The binder covers a surface of the chaperone NapD that has two parts: the face of a β-sheet, where small side chains lie among aromatic ones, and an adjoining helix bearing alanine, methionine, leucine and glutamate. The starting design is a 64-residue minibinder with two helices, each of which reaches both parts.

Target sequence: MPITPRFIHIQPEAPEACEEWHVAGVAVHCTPARIAGVAGAVALMTGAEVHASSPEGKLVVTLEGPTARAIAAQLEVLHQLEGVLSAALVYQHGEDAASMAEEMGHELQPQGLH

Starting binder sequence: GNSFVEIMIKVFTEIVLRRILRVLREKFGFSEEELERIRDRLYERLYNRLYDAMVDTLENFFNQ

Predicted structure:
């Protein structure tokens, strides 16, 4: 088991333009009769996925896209689906994901030289 | 506890974690072995952060 980590240097040179990445958690409520139809429609949406549904018509959905505008467009599609009563944005993660990765990478560096 | 609340937080945590691990590998040079060693700790920290951010909204939605 390696016990001498080689995190000699973590200073990213960020010369390249940042590629944005966004993900949103959406709680969808539809009429029970429309669960299969709504799930099928979500499956056809690029970047969207249903992860769970209930018999009462509540669905756990995630949206991924390259921009916040893309997420907003996907959310509008969800609102417009036949039988959808509500689609609530629970949380959206975007450029903070890249900052969070840098933060966590620094925190998980090897113990200090002291 | 409500299983749908936990499913949403877990799924979101896993999606964000996958992105973070990719950044650590590609931009910070972490090996697959190093990523595997820290994965559980990263998951726990992300899950707790996302739980604090999401749970009240999710409980209002799924428990109503």
């Amino acid at each position: 088991m390696p016990i001498t980590p080689r995190f000699i240097h973590i200073q990213p040179e960020a010369p390249e333009a940042c590629e944005e990445w966004h993900v949103a958690g959406v709680a969808v409520h539809c009429t029970p009769a429309r669960i299969a139809g709504v799930a099928g429609a979500v499956a056809l949406m690029t970047g969207a996925e249903v992860h769970a549904s209930s018999p009462e018509g509540k669905l756990v959905v995630t949206l991924e896209g390259p921009t916040a505008r893309a997420i907003a467009a996907q959310l509008e599609v969800l609102h417009q689906l036949e039988g959808v009563l509500s689609a609530a944005l629970v949380y959206q993660h975007g450029e903070d994901a890249a900052s969070m990765a840098e933060e966590m990478g620094h925190e998980l560096q090897p113990q200090g030289l002291h | 506890g409500n299983s749908f609340v936990e499913i949403m937080i877990k799924v979101f945590t896993e999606i964000v974690l996958r992105r973070i691990l990719r950044v650590l590998r590609e931009k910070f040079g972490f090996s697959e072995e190093e990523l595997e060693r820290i994965r559980d700790r990263l998951y726990e920290r992300l899950y707790n952060r996302l739980y604090d951010a999401m749970v009240d909204t999710l409980e209002n939605f799924f428990n109503q």

On the sheet, binder F4, M8, F12 and I15 lie along the first helix, while L50, M54, F61 and F62 contribute from the second. The middle of the binder chain meets the target helix between A97 and L108. All structures and effects on binding here are computed and have not been tested by experiment. Each round mutates the best design so far, called the reference, and is compared with it.

## Round 1: L42M

For the L42M variant, the predicted strength of binding persists. Binder L42, in the second helix, rests against target M104 and L108. Methionine keeps only the contact with M104, which binder L46 now loses, while binder F61 picks up target A88. The site appears to accept either hydrophobic side chain, and the starting design remains the reference.

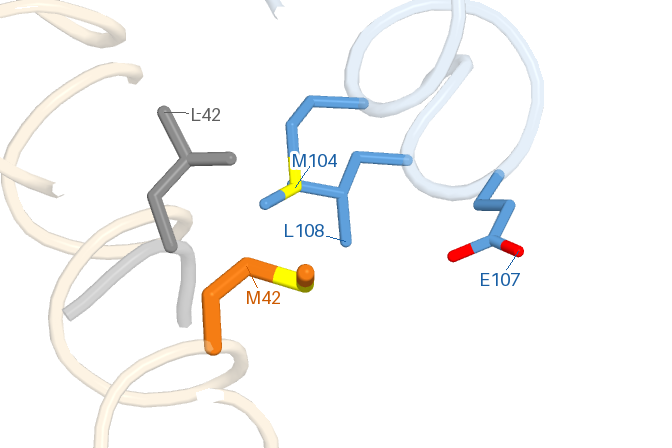
L42M beside target M104, E107 and L108, with the old side chain in gray, the new one in orange and target residues in blue. Throughout, dashed lines are the polar contacts of just the one model drawn; a bond that most other predictions lack is treated as absent in the text.

## Round 2: F61W

The F61W variant's affinity for the target is estimated to be close to that of the reference. Near the binder's C-terminus, F61 touches target A27, V28, H29 and K58 and makes a backbone hydrogen bond to K58. Tryptophan keeps these neighbors and reaches target A88, but the hydrogen bond disappears. The two effects may offset each other, and the mutation is not retained.

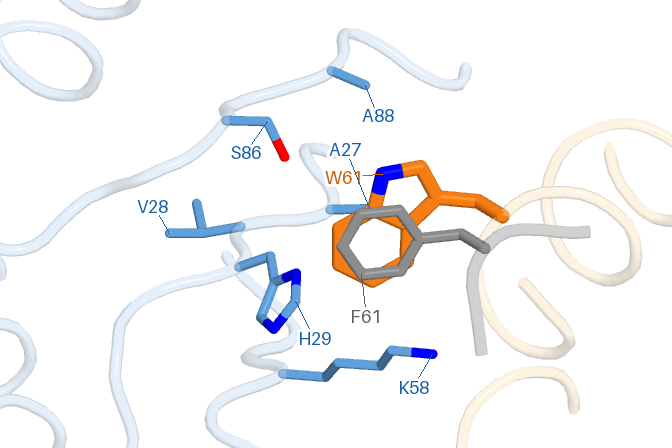
F61W with target A27, V28, H29, K58, S86 and A88.

## Round 3: F28W/E34I

Following F28W/E34I, the complex is predicted to be about equally stable. Binder F28, at the end of the first helix, contacts target I10 and E102; tryptophan keeps only E102. Binder E34, in the second helix, merely grazes target R6, and isoleucine finds no lasting partner. Added hydrophobic surface presumably offers little unless the target buries it. The reference is unchanged.

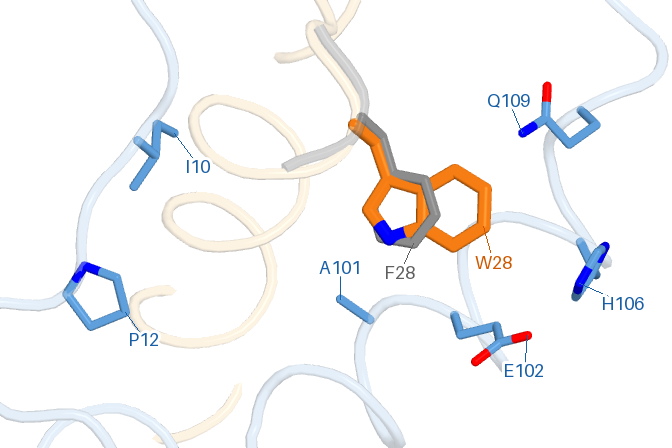
F28W with target I10, P12, A101, E102, H106 and Q109.

## Round 4: F4Q/R41Q

For F4Q/R41Q, the computed verdict is a loss. In the reference, binder F4 covers target A52, S53, S54 and V60 on the sheet, and binder R41 leans on target L108. The variant cannot be placed reliably on the target, so its contacts are unknown. A polar amide is plausibly a poor substitute for a ring lying on alanine and valine, but either mutation could be responsible. Both are discarded.

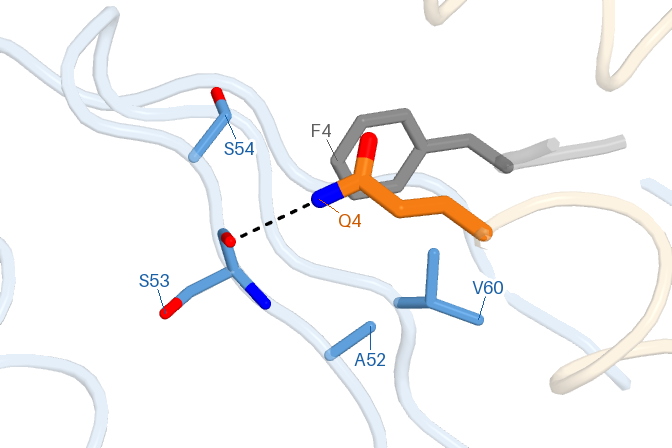
F4Q with target A52, S53, S54 and V60.

## Round 5: F28W

In mutant F28W, modeled binding to the target is preserved. As in round 3, the larger ring stays against target E102 and gives up target I10. Seen alone, tryptophan is tolerated but brings no evident advantage, so the binder keeps F28.

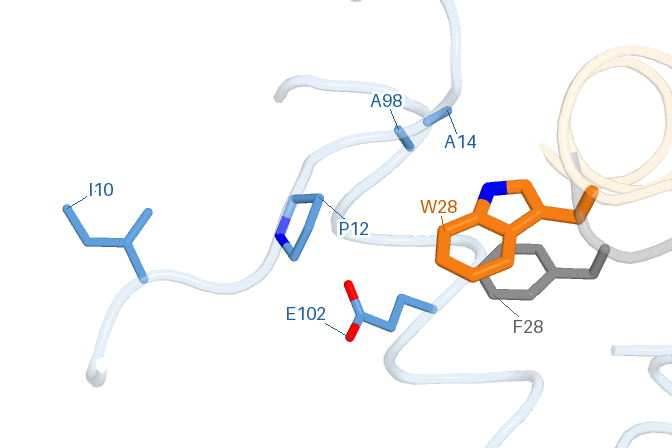
F28W with target I10, P12, A14, A98 and E102.

## Round 6: I7K/F28W/R37P/R45L

For the I7K/F28W/R37P/R45L variant, the predicted strength of binding shrinks. In the reference, binder I7 touches target A52, binder R45 forms a salt bridge with target E107, and binder R37 has no consistent partner. No dependable model of the new complex emerges. F28W is neutral alone, so suspicion falls on the others: lysine puts a charge at a nonpolar contact, leucine cannot form a salt bridge, and proline can disrupt the second helix even away from the interface. None of the mutations is kept.

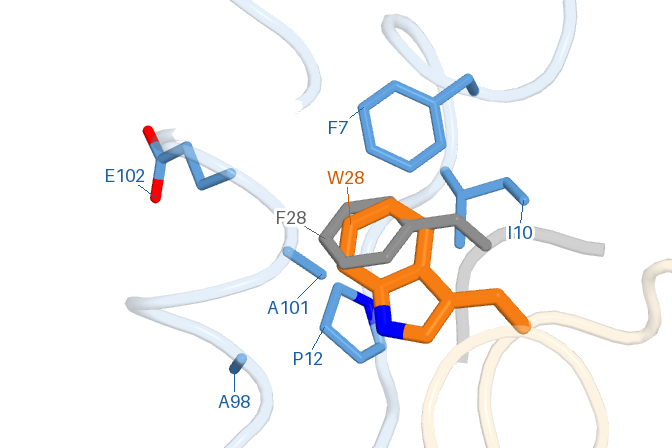
F28W with target F7, I10, P12, A98, A101 and E102.

## Round 7: F12E/I20L/L24F/F28Y

The F12E/I20L/L24F/F28Y variant's affinity is estimated to be lower than that of the reference. Binder F12 sits among target V23, A24, G25, Y91 and H93, where the absence of a side chain on glycine leaves room for a ring. Binder I20 and F28 meet the target helix, and L24 just brushes it. The variant's position on the target is uncertain. The cost of burying glutamate in place of F12 is a likely explanation, although the accompanying mutations may contribute. The reference stands.

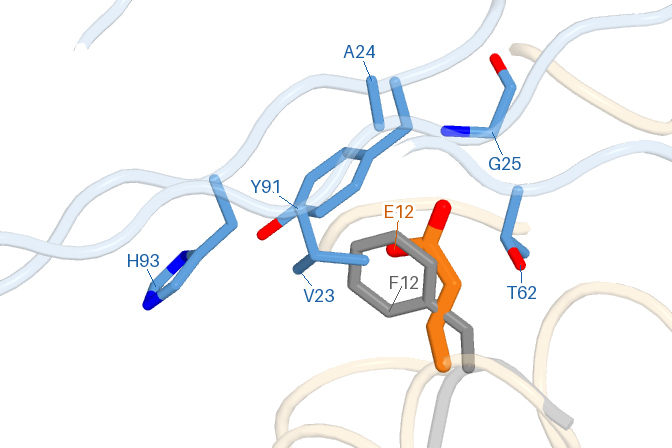
F12E with target V23, A24, G25, T62, Y91 and H93.

## Round 8: R45G

Following R45G, the modeled complex is about as stable as before. Glycine removes the salt bridge from the binder's second helix to target E107 and makes no regular contact of its own. This suggests that the ion pair contributes little, as is common where water competes for the charges. With nothing gained, R45 stays.

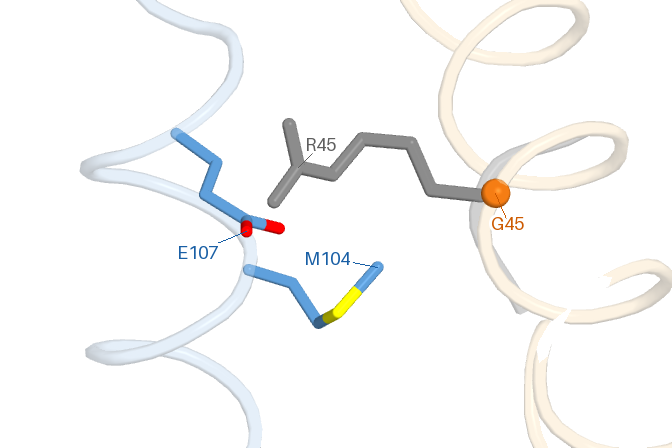
R45G with target M104 and E107.

## Round 9: L50F

For L50F, the computed verdict is a gain. Binder L50, in the second helix, touches target Y91, whereas phenylalanine reaches both Y91 and H93. A broad, flat ring probably fits these aromatic neighbors better, enough to outweigh the lost contacts of binder V23 with target A101 and binder L46 with target M104. Binder F61 also gains target A88, but it does so in neutral variants too. The L50F design becomes the reference.

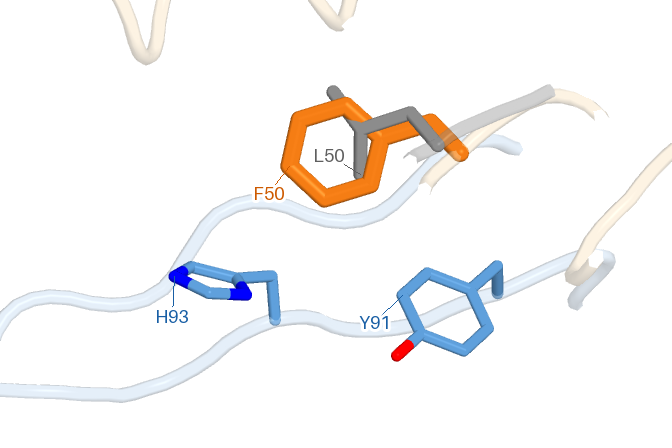
L50F with target Y91 and H93.

## Round 10: V11I/F12D/I20V/K27H

In mutant V11I/F12D/I20V/K27H, predicted binding is greatly diminished. Along the reference's first helix, V11 touches target H51, I20 touches target M100, and K27 pairs with target E16. The variant yields no trustworthy bound structure. As in round 7, an acid replaces binder F12 over target V23, A24 and G25, which again suggests that this site disfavors a buried charge, though neither round isolates the change. The mutations are dropped.

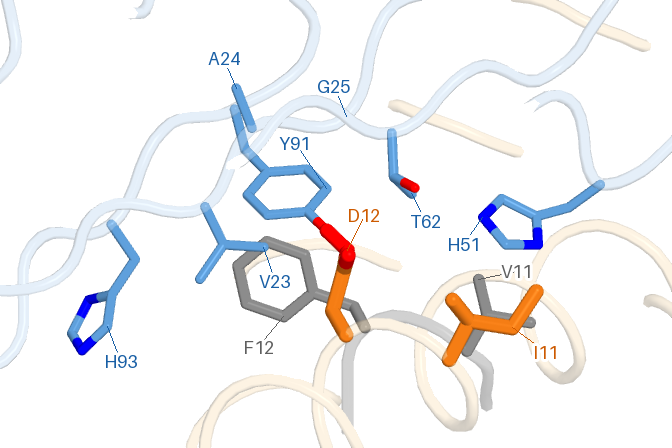
F12D and V11I with target V23, A24, G25, H51, T62, Y91 and H93.

## Round 11: R19M

For the R19M variant, the expected strength of binding falls. Binder R19, in the first helix, lies against target W21. Methionine also touches that ring, but binder I15 and V16 lose it, and binder I38 loses target L108. Arginine can interact favorably with an aromatic face and may help seat the tryptophan against the neighboring binder residues. R19 is retained.

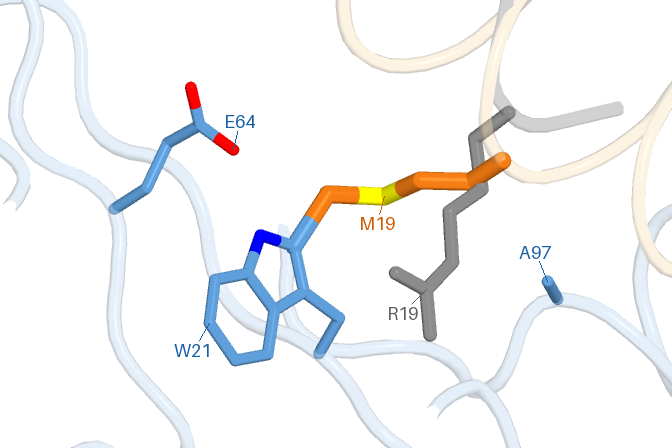
R19M with target W21, E64 and A97.

## Round 12: F4V/R19F

The F4V/R19F variant's affinity is estimated to be below that of the reference. Valine at binder position 4 keeps target V60 but loses A52, S53 and S54. Phenylalanine at position 19 keeps target W21 and adds M100, while binder I15 leaves target V23. Valine seems too short for its patch, yet round 11 shows that replacing R19 can be costly by itself. Neither mutation is carried forward.

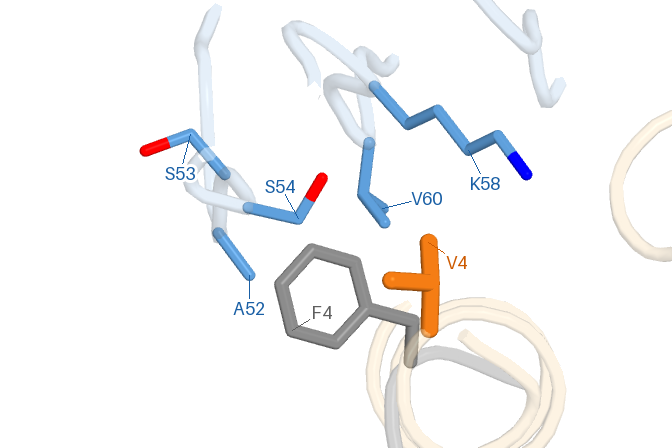
F4V with target A52, S53, S54, K58 and V60.

## Round 13: V16M/E44N

Following V16M/E44N, the complex is predicted to be much less stable. Binder V16 touches target W21; the longer methionine meets target H93 instead, and binder I15 also loses W21. Binder position 44 has no persistent target contact before or after. Disturbed packing around the tryptophan is a plausible cause, although asparagine could also weaken the second helix. The pair is rejected.

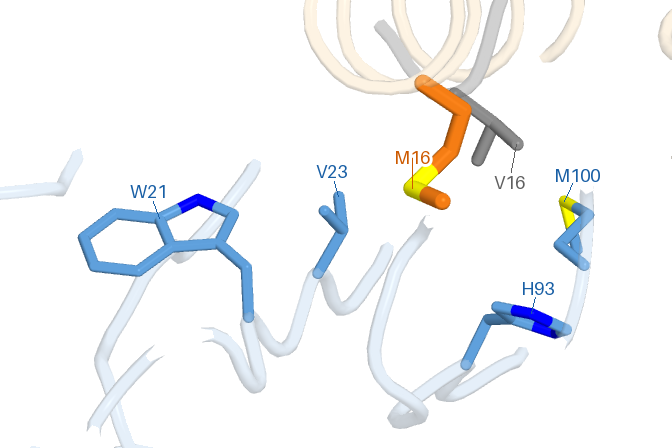
V16M with target W21, V23, H93 and M100.

## Round 14: F4I/I15L

For F4I/I15L, the computed verdict is a loss. Isoleucine at binder position 4 holds target S53 and V60 but lets go of A52 and S54. Binder I15 spans target W21, V23, T62 and E64, whereas leucine touches only T62. The salt bridge from binder R49 to target E103 also disappears. Both mutations preserve hydrophobicity, so shape probably matters at one or both sites. The reference remains the L50F design.

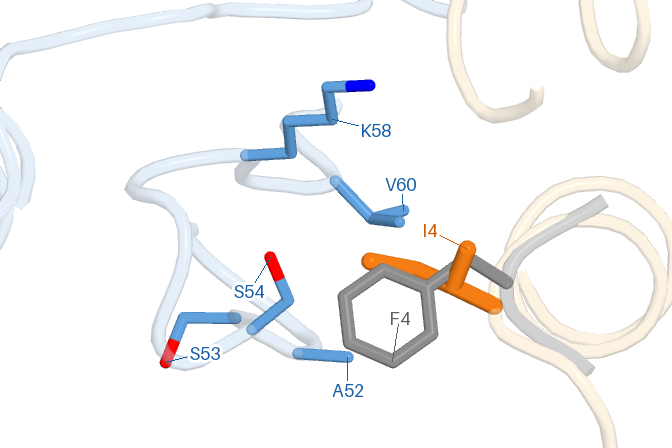
F4I with target A52, S53, S54, K58 and V60.

## Round 15: M54I

In mutant M54I, modeled binding is sharply diminished. Both side chains contact target V90 and Y91 from the binder's second helix, so the local contacts do not explain the drop. Farther away, binder I15 loses target V23 and E64, and binder R49 loses its bridge to target E103. Replacing a flexible chain with a β-branched one may shift how the binder sits on the sheet. M54 stays.

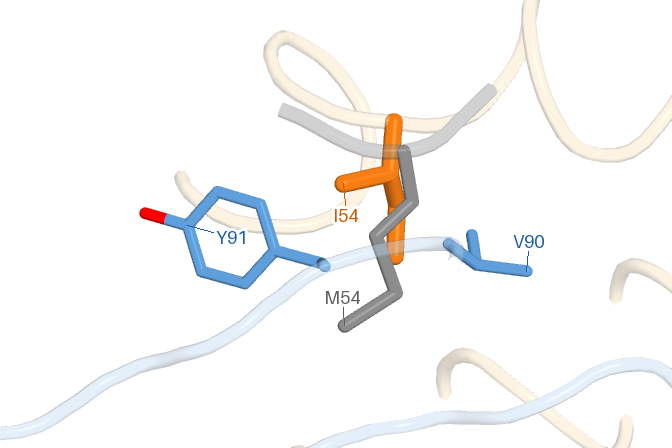
M54I with target V90 and Y91.

## Round 16: F4M/R49K

For the F4M/R49K variant, the predicted strength of binding grows. Methionine at binder position 4 keeps target A52, S53 and V60 and exchanges S54 for L59. Lysine at position 49 gives up the salt bridge to target E103 and only skims Y91 and M100. Methionine is longer than valine or isoleucine and less polar than glutamine, which may suit it to this patch, but the gain cannot be assigned to either mutation alone. Both join L50F in the new reference.

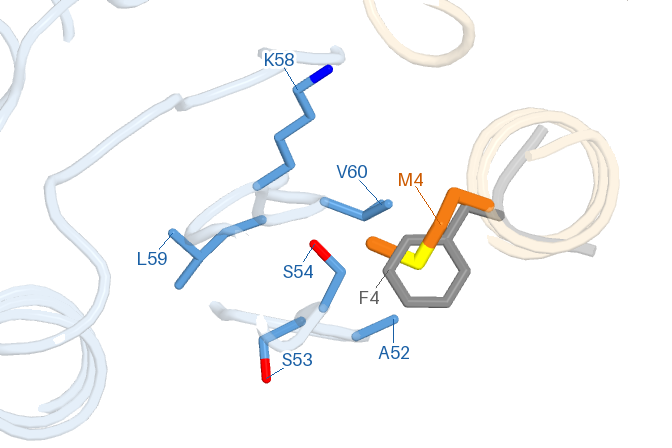
F4M with target A52, S53, S54, K58, L59 and V60.

## Round 17: L24M/E26Q/F30Y/L58G

The L24M/E26Q/F30Y/L58G variant's affinity is estimated to be higher than that of the reference. At binder position 24, methionine keeps target A101 and adds M104. In the binder's connecting loop, F30 touches target Q109, whereas tyrosine lies against G105 and L108. E26Q removes only glancing contacts with target I10 and P12.

L58G largely vacates target V90, which binder M8 now reaches. Binder F61 loses its packing against target V28, H29 and K58, while binder M4 gains a contact with K58 and binder F62 a backbone hydrogen bond to it. Better coverage of the target helix may explain the gain, but so may the rearrangement on the sheet. All four mutations are kept.

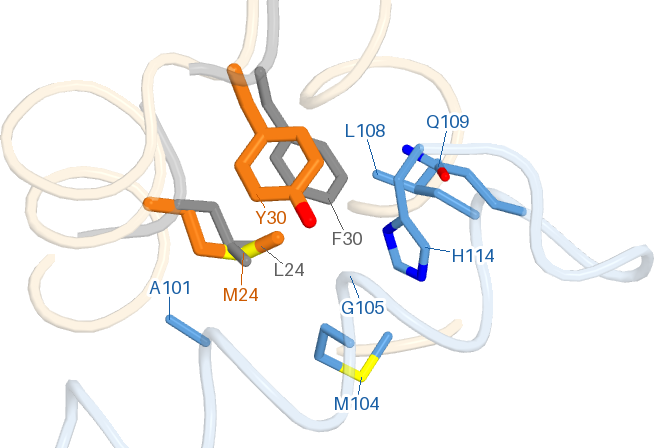
F30Y and L24M with target A101, M104, G105, L108, Q109 and H114.

## The resulting design

The best design overall is that of round 17, which carries F4M/L24M/E26Q/F30Y/R49K/L50F/L58G. It is predicted to bind far better than the starting design, and its interface is modeled with confidence.

Final binder sequence: GNSMVEIMIKVFTEIVLRRILRVMRQKFGYSEEELERIRDRLYERLYNKFYDAMVDTGENFFNQ

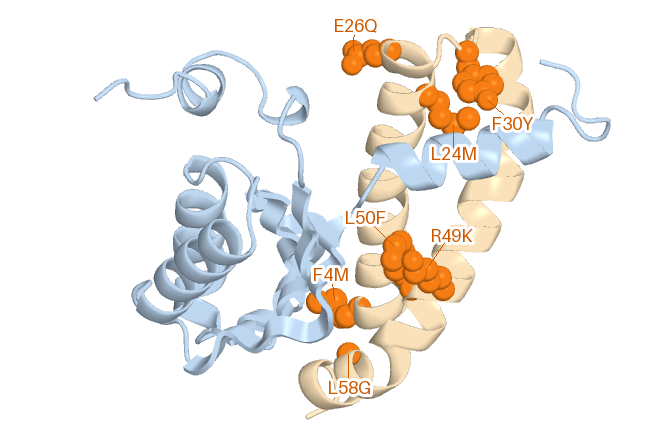
The whole final complex, with the target in pale blue, the binder in pale orange and side chains that differ from the start as orange spheres.

On NapD's sheet, the predictions favor closely fitted hydrophobic side chains. These include phenylalanine at binder position 12, over target G25, and at position 50, against target Y91 and H93; the latter is the only gain traced to a single mutation. Methionine is preferred to isoleucine at position 54, beside target V90 and Y91, and appears to suit position 4, over target A52 and V60. Around target W21, the models favor keeping binder I15, V16 and R19. Along the target helix, binder M24 and Y30 are favored as part of a group of mutations, while the salt bridges from positions 45 and 49 each appear dispensable.

The predictions argue against acids at binder position 12, glutamine or β-branched residues at position 4, and proline within a helix, although all of these are seen only in combination with other mutations. Tryptophan at position 28 or 61 adds no predicted benefit. The clearest changes to avoid are R19M and M54I, each of which weakens predicted binding on its own while still touching the same target residues.